# Side-chain substitutions at a minibinder interface with Lipoprotein

A tryptophan on a strand of the target, Lipoprotein, was the most distinctive residue of the binding site, which also took in loops rich in lysine and arginine. A 75-residue minibinder met this surface with two helices. All structures and effects described here came from comparing computer predictions, and none was measured.

Target sequence: MKLDKKLAIARRNQELGGAVLGVNNCHFAALNTNKNIWWFDIPLARLAIGQYEWVHLLLHTPSTDELLHVKVTTAFLREKREGMVVRATHKRTPTMSLELSADKDSFLQDVRPTGTGVNFVSFLQK

Starting binder sequence: QEDPPGASPAAQRQRRYDRFYEKKDDMEDAYERLMAQAGPGGADALERQLEADIQDLQQEQHADDAELERRQRQQ

Computed backbone of the complex, before any changes:
Amino acid sequence: MKLDKKLAIARRNQELGGAVLGVNNCHFAALNTNKNIWWFDIPLARLAIGQYEWVHLLLHTPSTDELLHVKVTTAFLREKREGMVVRATHKRTPTMSLELSADKDSFLQDVRPTGTGVNFVSFLQK
Amino acid sequence: QEDPPGASPAAQRQRRYDRFYEKKDDMEDAYERLMAQAGPGGADALERQLEADIQDLQQEQHADDAELERRQRQQ
């Protein structure tokens, strides 16, 4: 089943019983079966002190229609920034790039080649 | 565009990511212009289409990465 960001936010907010997630504090990815990865690009401006306390990641698996929710502080992301890939172009603001693995033995670990393998399993929400 | 002969796997991967972000920047620029001309309902639809196009680009990138890794293991 194909899902987009707005539909994913709406579904998860219904599960949470309120308008917890919004387009500005949430990022969405569908599983890429070629590499078994969820890919996120989070603008670094989102991590600025005083802008947002949380970043929410919604991870969809189209084949099973499962939706995972990772809730992580912007403080944690700033602390781990040197272990993550940051991509900048001359046209747009830089992003923190995450490729989170769906593999059993590296579940929710960032597997970008130049990263240090930060794992997000402890931030997974019920 | 193919990598030069003898380029390391890490350099090849970096060039593929560079090209991905160039394409993504171009898509975002194009959609930004379209959204500036659209009304609120049209801008919402364009934003959803941009998100879909970015996901398609990510799928293409990962398919290309997987194919290149397969070729490299066969060498």
């Amino acid at each position: 089943m194909k899902l987009d960001k707005k539909l994913a936010i709406a579904r998860r907010n219904q599960e949470l019983g309120g308008a917890v997630l919004g387009v500005n504090n949430c990022h969405f990815a569908a599983l890429n079966t070629n590499k078994n990865i969820w890919w996120f690009d989070i603008p670094l401006a989102r991590l600025a002190i005083g802008q947002y306390e949380w970043v929410h990641l919604l991870l969809h698996t189209p084949s099973t229609d499962e939706l995972l929710h990772v809730k992580v502080t912007t403080a944690f992301l700033r602390e781990k920034r040197e272990g993550m890939v940051v991509r900048a172009t001359h046209k747009r603001t830089p992003t923190m790039s995450l490729e989170l693995s769906a593999d059993k033995d590296s579940f929710l670990q960032d597997v970008r080649p130049t990263g240090t393998g930060v794992n997000f399993v402890s931030f997974l929400q019920k | 565009q193919e990598d030069p002969p003898g380029a390391s796997p890490a350099a090849q991967r970096q060039r593929r990511y560079d090209r991905f972000y160039e394409k993504k920047d171009d898509m975002e620029d194009a959609y930004e212009r379209l959204m500036a001309q659209a009304g609120p309902g049209g801008a919402d639809a364009l934003e959803r289409q941009l998100e879909a196009d970015i996901q398609d680009l990510q799928q293409e990138q990962h398919a290309d990465d997987a194919e290149l890794e397969r070729r490299q293991r066969q060498q």

Both helices initially rested against target W39, while acidic residues of helix 1 paired with target R87, K91 and R92. Each variant was made from, and compared with, the best design so far. Residues belong to the binder unless assigned to the target.

## The target's K5 edge and W39 strand

Variant E51D was annotated as lowering predicted affinity and was set aside. In helix 2, E51 had rested against target K5. Aspartate kept the charge on a shorter side chain, but the variant could not be placed reliably, leaving the cause unclear.

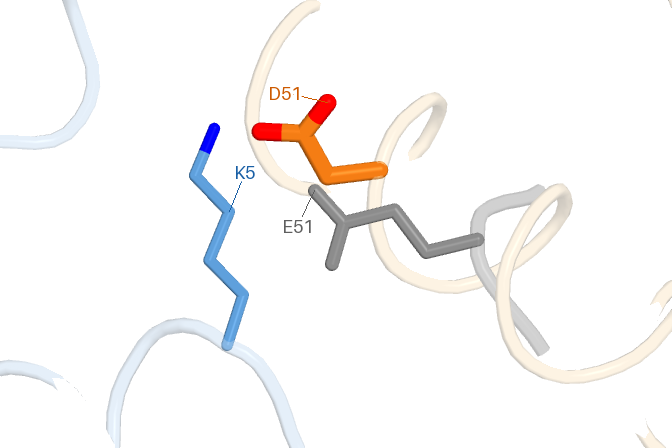
E51D beside target K5, with the old side chain in gray, the new one in orange and the target in blue. In every panel, a dashed line is a polar contact in that particular model; the text goes by what most predictions agree on, which may be fewer bonds.

Versus the best design so far, F20V was predicted to bind worse and was dropped. F20 in helix 1 had packed against target W39, and with valine no dependable complex emerged. A small, branched side chain probably could not cover the indole as a phenyl ring did.

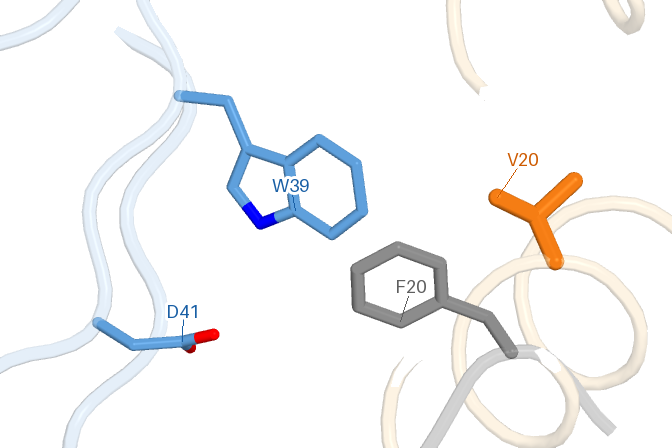
F20V with target W39 and D41.

Variant Q58K gave a gain in predicted affinity and was carried forward. Like glutamine, lysine at this helix 2 position lay against target W39, but it also formed a hydrogen bond to that residue's backbone. Elsewhere, Y21 gained a hydrogen bond to target R112. Lysine plausibly suited the site because its methylene groups could follow the ring while its amine reached the main chain.

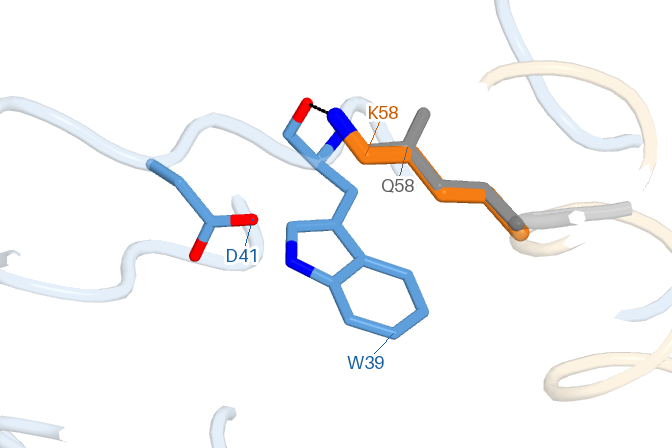
Q58K with target W39 and D41.

Set against the best design so far, which now carried K58, H62R bound far more weakly in the prediction and was discarded. H62 in helix 2 had hydrogen-bonded to target N32 and E99 while nestling among target N32, K35, I37 and W39. The variant had no reliable placement, perhaps because arginine was too long for this niche.

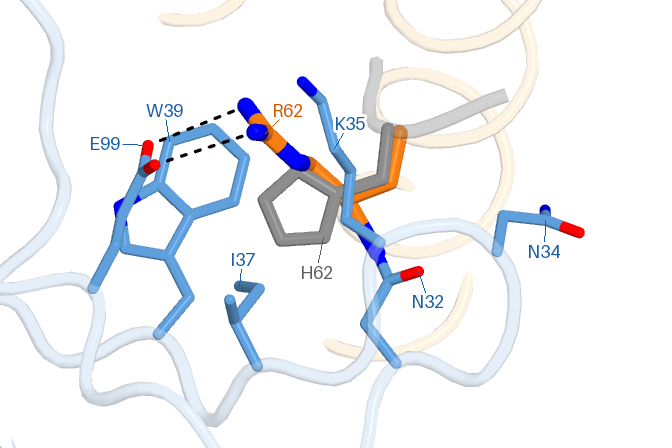
H62R among target N32, K35, I37, W39 and E99.

The predicted outcome of F20D for engagement of the target was a large loss, so F20 stayed. Its packing on target W39 gave way to an uncertain binding arrangement. Aspartate offers little nonpolar surface, and burying its charge beside the indole was probably costly.

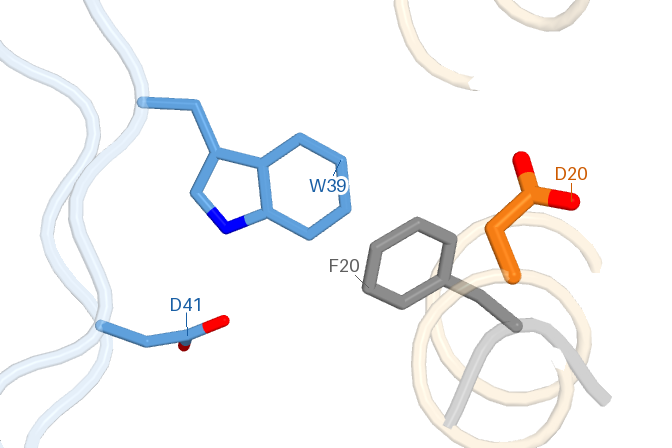
F20D with target W39 and D41.

## The target's loops and the flanks of W39

Predicted affinity for the D18Q variant stayed about the same, and it was not adopted. D18 in helix 1 had formed a salt bridge with target R87, whereas neutral glutamine found no lasting partner. H62 also lost its hydrogen bond to target N32. Neither interaction appeared essential in this background.

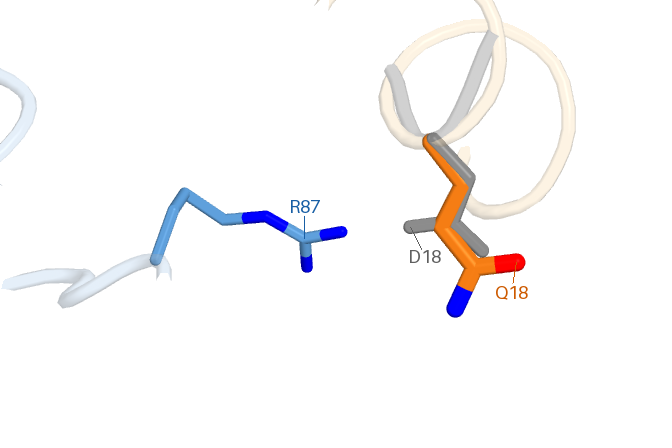
D18Q beside target R87.

Variant H62V was annotated as sharply lowering predicted affinity and was rejected. Valine's side chain could not supply histidine's hydrogen bonds to target N32 and E99, and no trustworthy complex was obtained. Together with H62R, this suggested that the niche favored a compact ring combining polarity with flat packing.

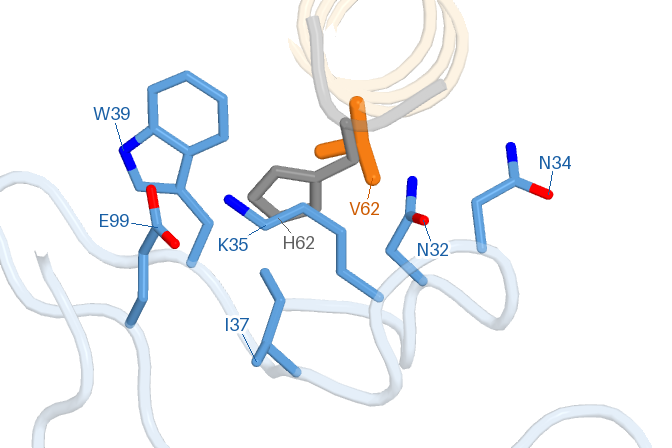
H62V among target N32, K35, I37, W39 and E99.

Relative to the best design so far, F20R was expected to bind far worse and was not kept. With the phenyl ring gone from target W39, the binder's position became uncertain. Arginine can stack on tryptophan, but a flexible, charged side chain was apparently a poor replacement here.

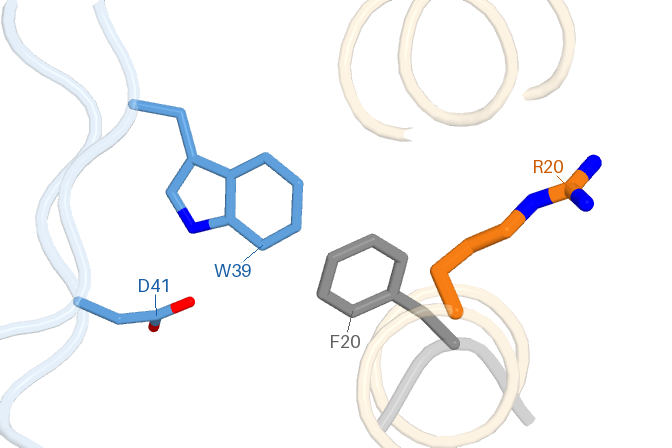
F20R with target W39 and D41.

Variant R13T gave approximate parity in predicted affinity, and R13 was retained. Both arginine and threonine, early in helix 1, leaned on target P113. This contact seemed to require neither a positive charge nor a long side chain.

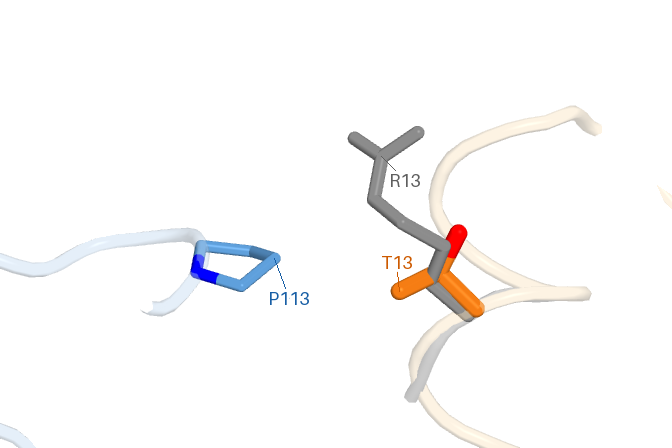
R13T beside target P113.

The D25E variant and the best design so far were modelled as binding about equally, so D25 remained. This helix 1 aspartate had hydrogen-bonded to target T89 and lain against target T89, K91 and R92. The longer glutamate left target T89, kept the other packing and bonded to the backbone of target K91. Salt bridges from D18 to target R87 and from D26 to target K91 disappeared, so gains and losses may have offset each other.

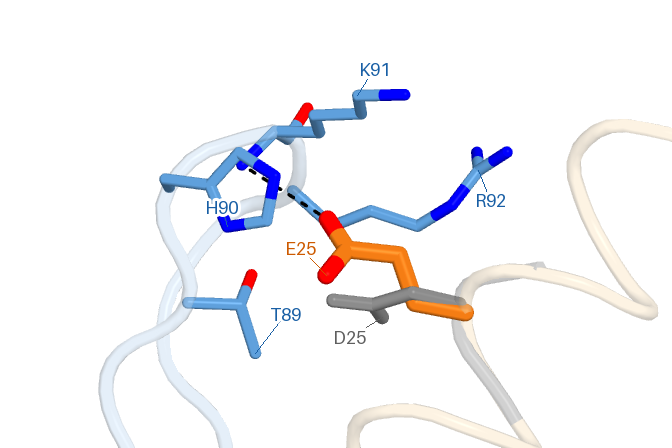
D25E with target T89, H90, K91 and R92.

The computed outcome of K58F for target engagement was a large loss, and lysine was kept. K58 had both packed on target W39 and bonded to its backbone, whereas the variant could not be positioned with confidence. Phenylalanine lacks a side-chain hydrogen-bond donor, and its rigid ring may also have crowded the strand.

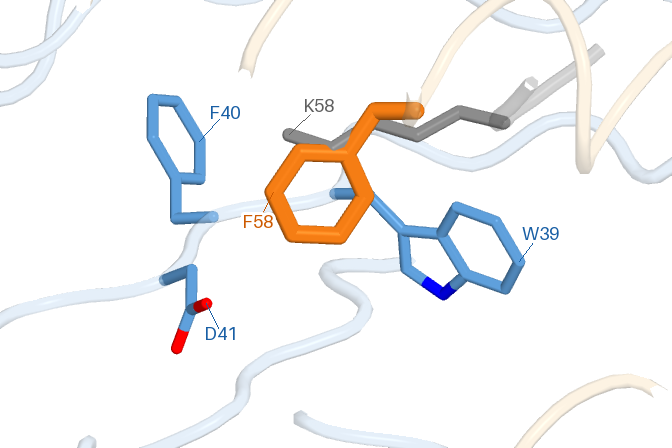
K58F with target W39, F40 and D41.

Predicted affinity for the Q14E variant went up, and the substitution joined Q58K in the best design so far. Q14 in helix 1 had only grazed target R87, but glutamate formed a salt bridge with it. E47 also gained a salt bridge to target K6. Adding a complementary charge with little change in shape probably accounted for the benefit.

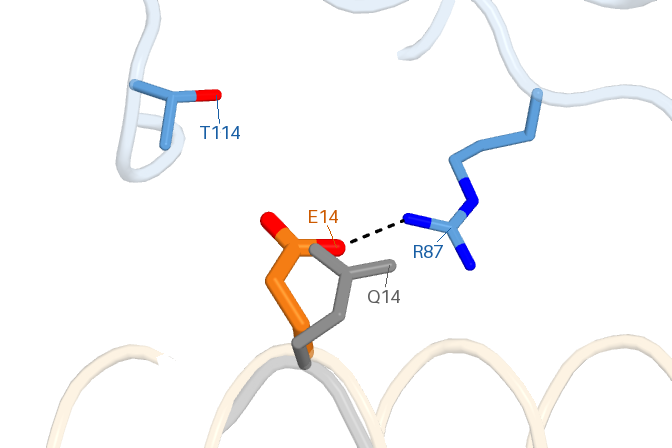
Q14E with target R87 and T114.

## The target surface along helix 2

Variant D65L was annotated as enhancing predicted affinity and was carried forward as well. D65 had only brushed target K35, and leucine made no persistent contact of its own. However, Q59 gained backbone and side-chain hydrogen bonds to target N34, and H62 began to pack on that residue. H62 lost its hydrogen bond to target N32 and its packing on target I37, and E47 lost its bridge to target K6. The benefit was presumably indirect, perhaps reflecting leucine's greater preference for helices.

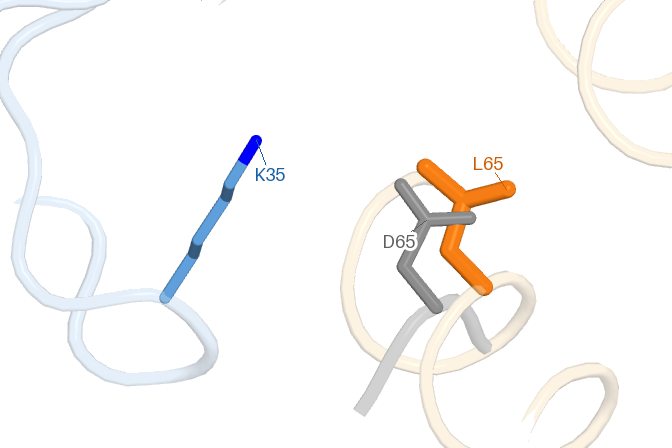
D65L beside target K35.

Versus the best design so far, A63Q was predicted to bind worse and was dropped. Alanine and glutamine each made only marginal contact with target N34, but H62 no longer packed on that residue in the variant. The larger side chain may have disturbed how its neighbor met the loop.

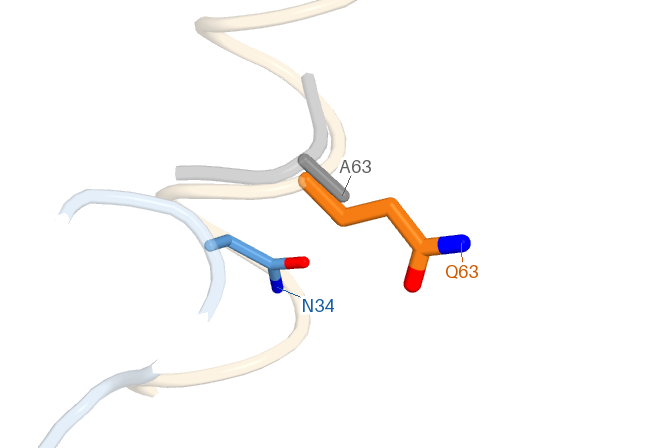
A63Q beside target N34.

Variant E51P gave near parity in predicted affinity and was not adopted. E51 had packed on target D4 and K5 and bonded to the latter's backbone, while proline held no stable contact. Q55 gained a hydrogen bond to the backbone of target A30. Meanwhile, D44 lost its bridge to target K6, and Q59 lost hydrogen bonds to target N34 and the target L31 backbone. Relief of the repulsion between E51 and target D4, which aspartate would not have guaranteed, may have balanced these losses and proline's usual cost to a helix.

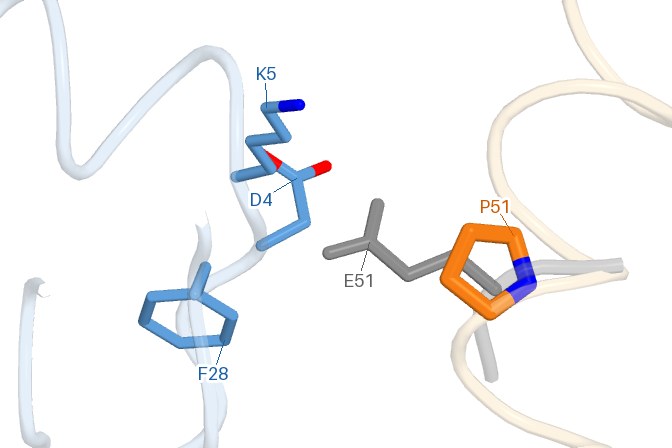
E51P with target D4, K5 and F28.

## The target's strand surface around W39 and D41

Set against the best design so far, F20M was modelled as binding far more weakly and was discarded. Methionine still packed on target W39, Y21 gained packing and a hydrogen bond there, and K58 formed a salt bridge with target D41. E51 lost its packing and like-charge proximity to target D4, along with its bond to the target K5 backbone. These contacts did not readily explain so large a loss, although all the substitutions at position 20 pointed to a preference for the aromatic ring.

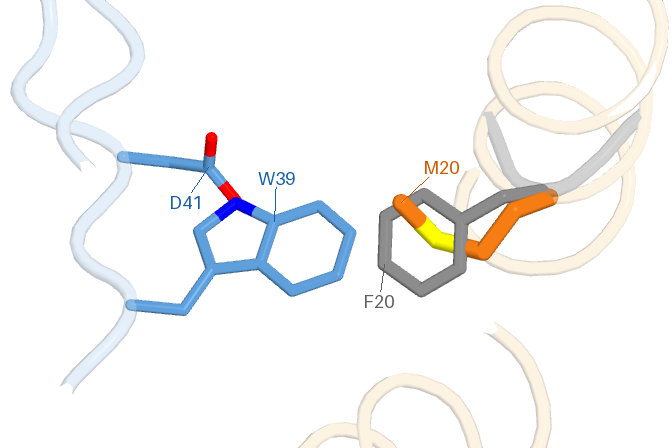
F20M with target W39 and D41.

The predicted outcome of Y21W for target engagement was a large loss, so tyrosine stayed. Y21 in helix 1 had hydrogen-bonded to target D41, S97 and R112 and packed against target D41 and R87. No reliable complex was found with tryptophan, which lacked the hydroxyl and was probably too bulky for this polar site.

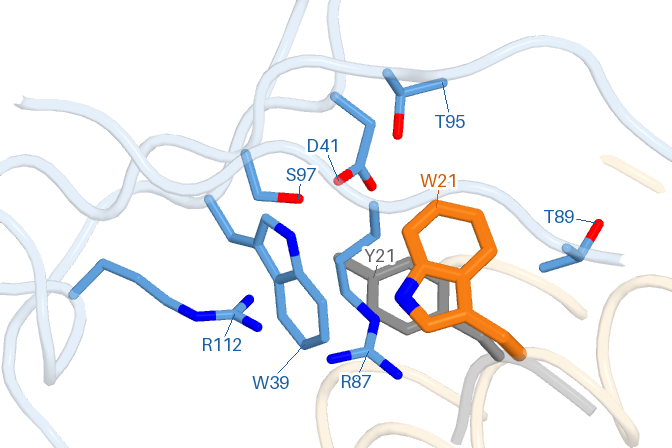
Y21W among target W39, D41, R87, S97 and R112.

Predicted affinity for the K58L variant went down steeply, and it was rejected. K58 had packed on target W39 and bonded to its backbone, while its own backbone bonded to target N32. Leucine left the binding arrangement unresolved. As with phenylalanine, nonpolar bulk apparently could not replace a long side chain with a polar tip.

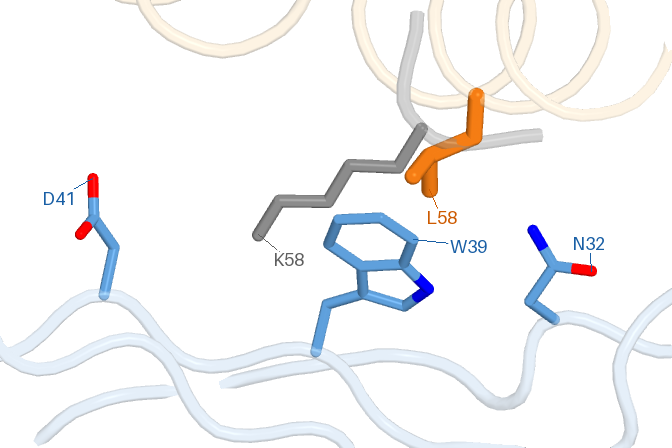
K58L with target N32, W39 and D41.

## The whole interface

The best design overall combined Q14E, Q58K and D65L. Its interface was modelled with confidence, and it was predicted to bind far better than the starting design.

Final binder sequence: QEDPPGASPAAQRERRYDRFYEKKDDMEDAYERLMAQAGPGGADALERQLEADIQDLKQEQHADLAELERRQRQQ

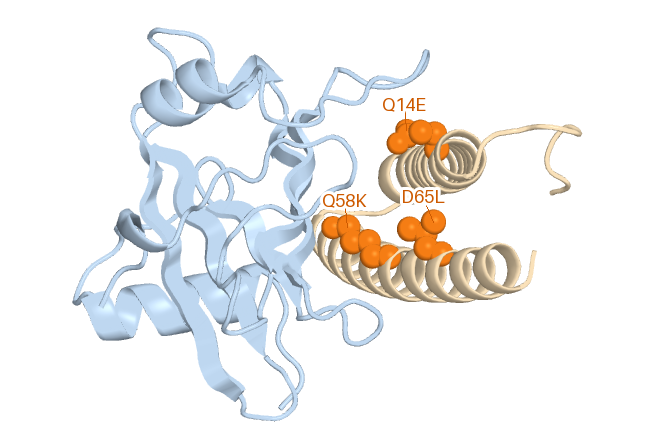
The final complex, with the target in pale blue, the binder in pale orange and the side chains from Q14E, Q58K and D65L as orange spheres.

The predictions favored a binder that surrounded target W39 with phenylalanine at position 20, lysine reaching the strand backbone at 58, and histidine bonding to target E99 at 62. Nearby, they favored tyrosine at 21 for its bonds to target D41, S97 and R112. Y17 and Q61 also packed on target W39 but were not varied.

Farther out, the predictions preferred glutamate at 14 facing target R87, leucine over aspartate at 65, and alanine over glutamine at 63. Positions 13, 18 and 25 tolerated the substitutions tried, and 51 tolerated proline but not aspartate. The changes to avoid most, by these predictions, were removing the ring at 20, enlarging it at 21, placing a purely nonpolar side chain at 58, and exchanging histidine at 62 for a long charged or small branched residue.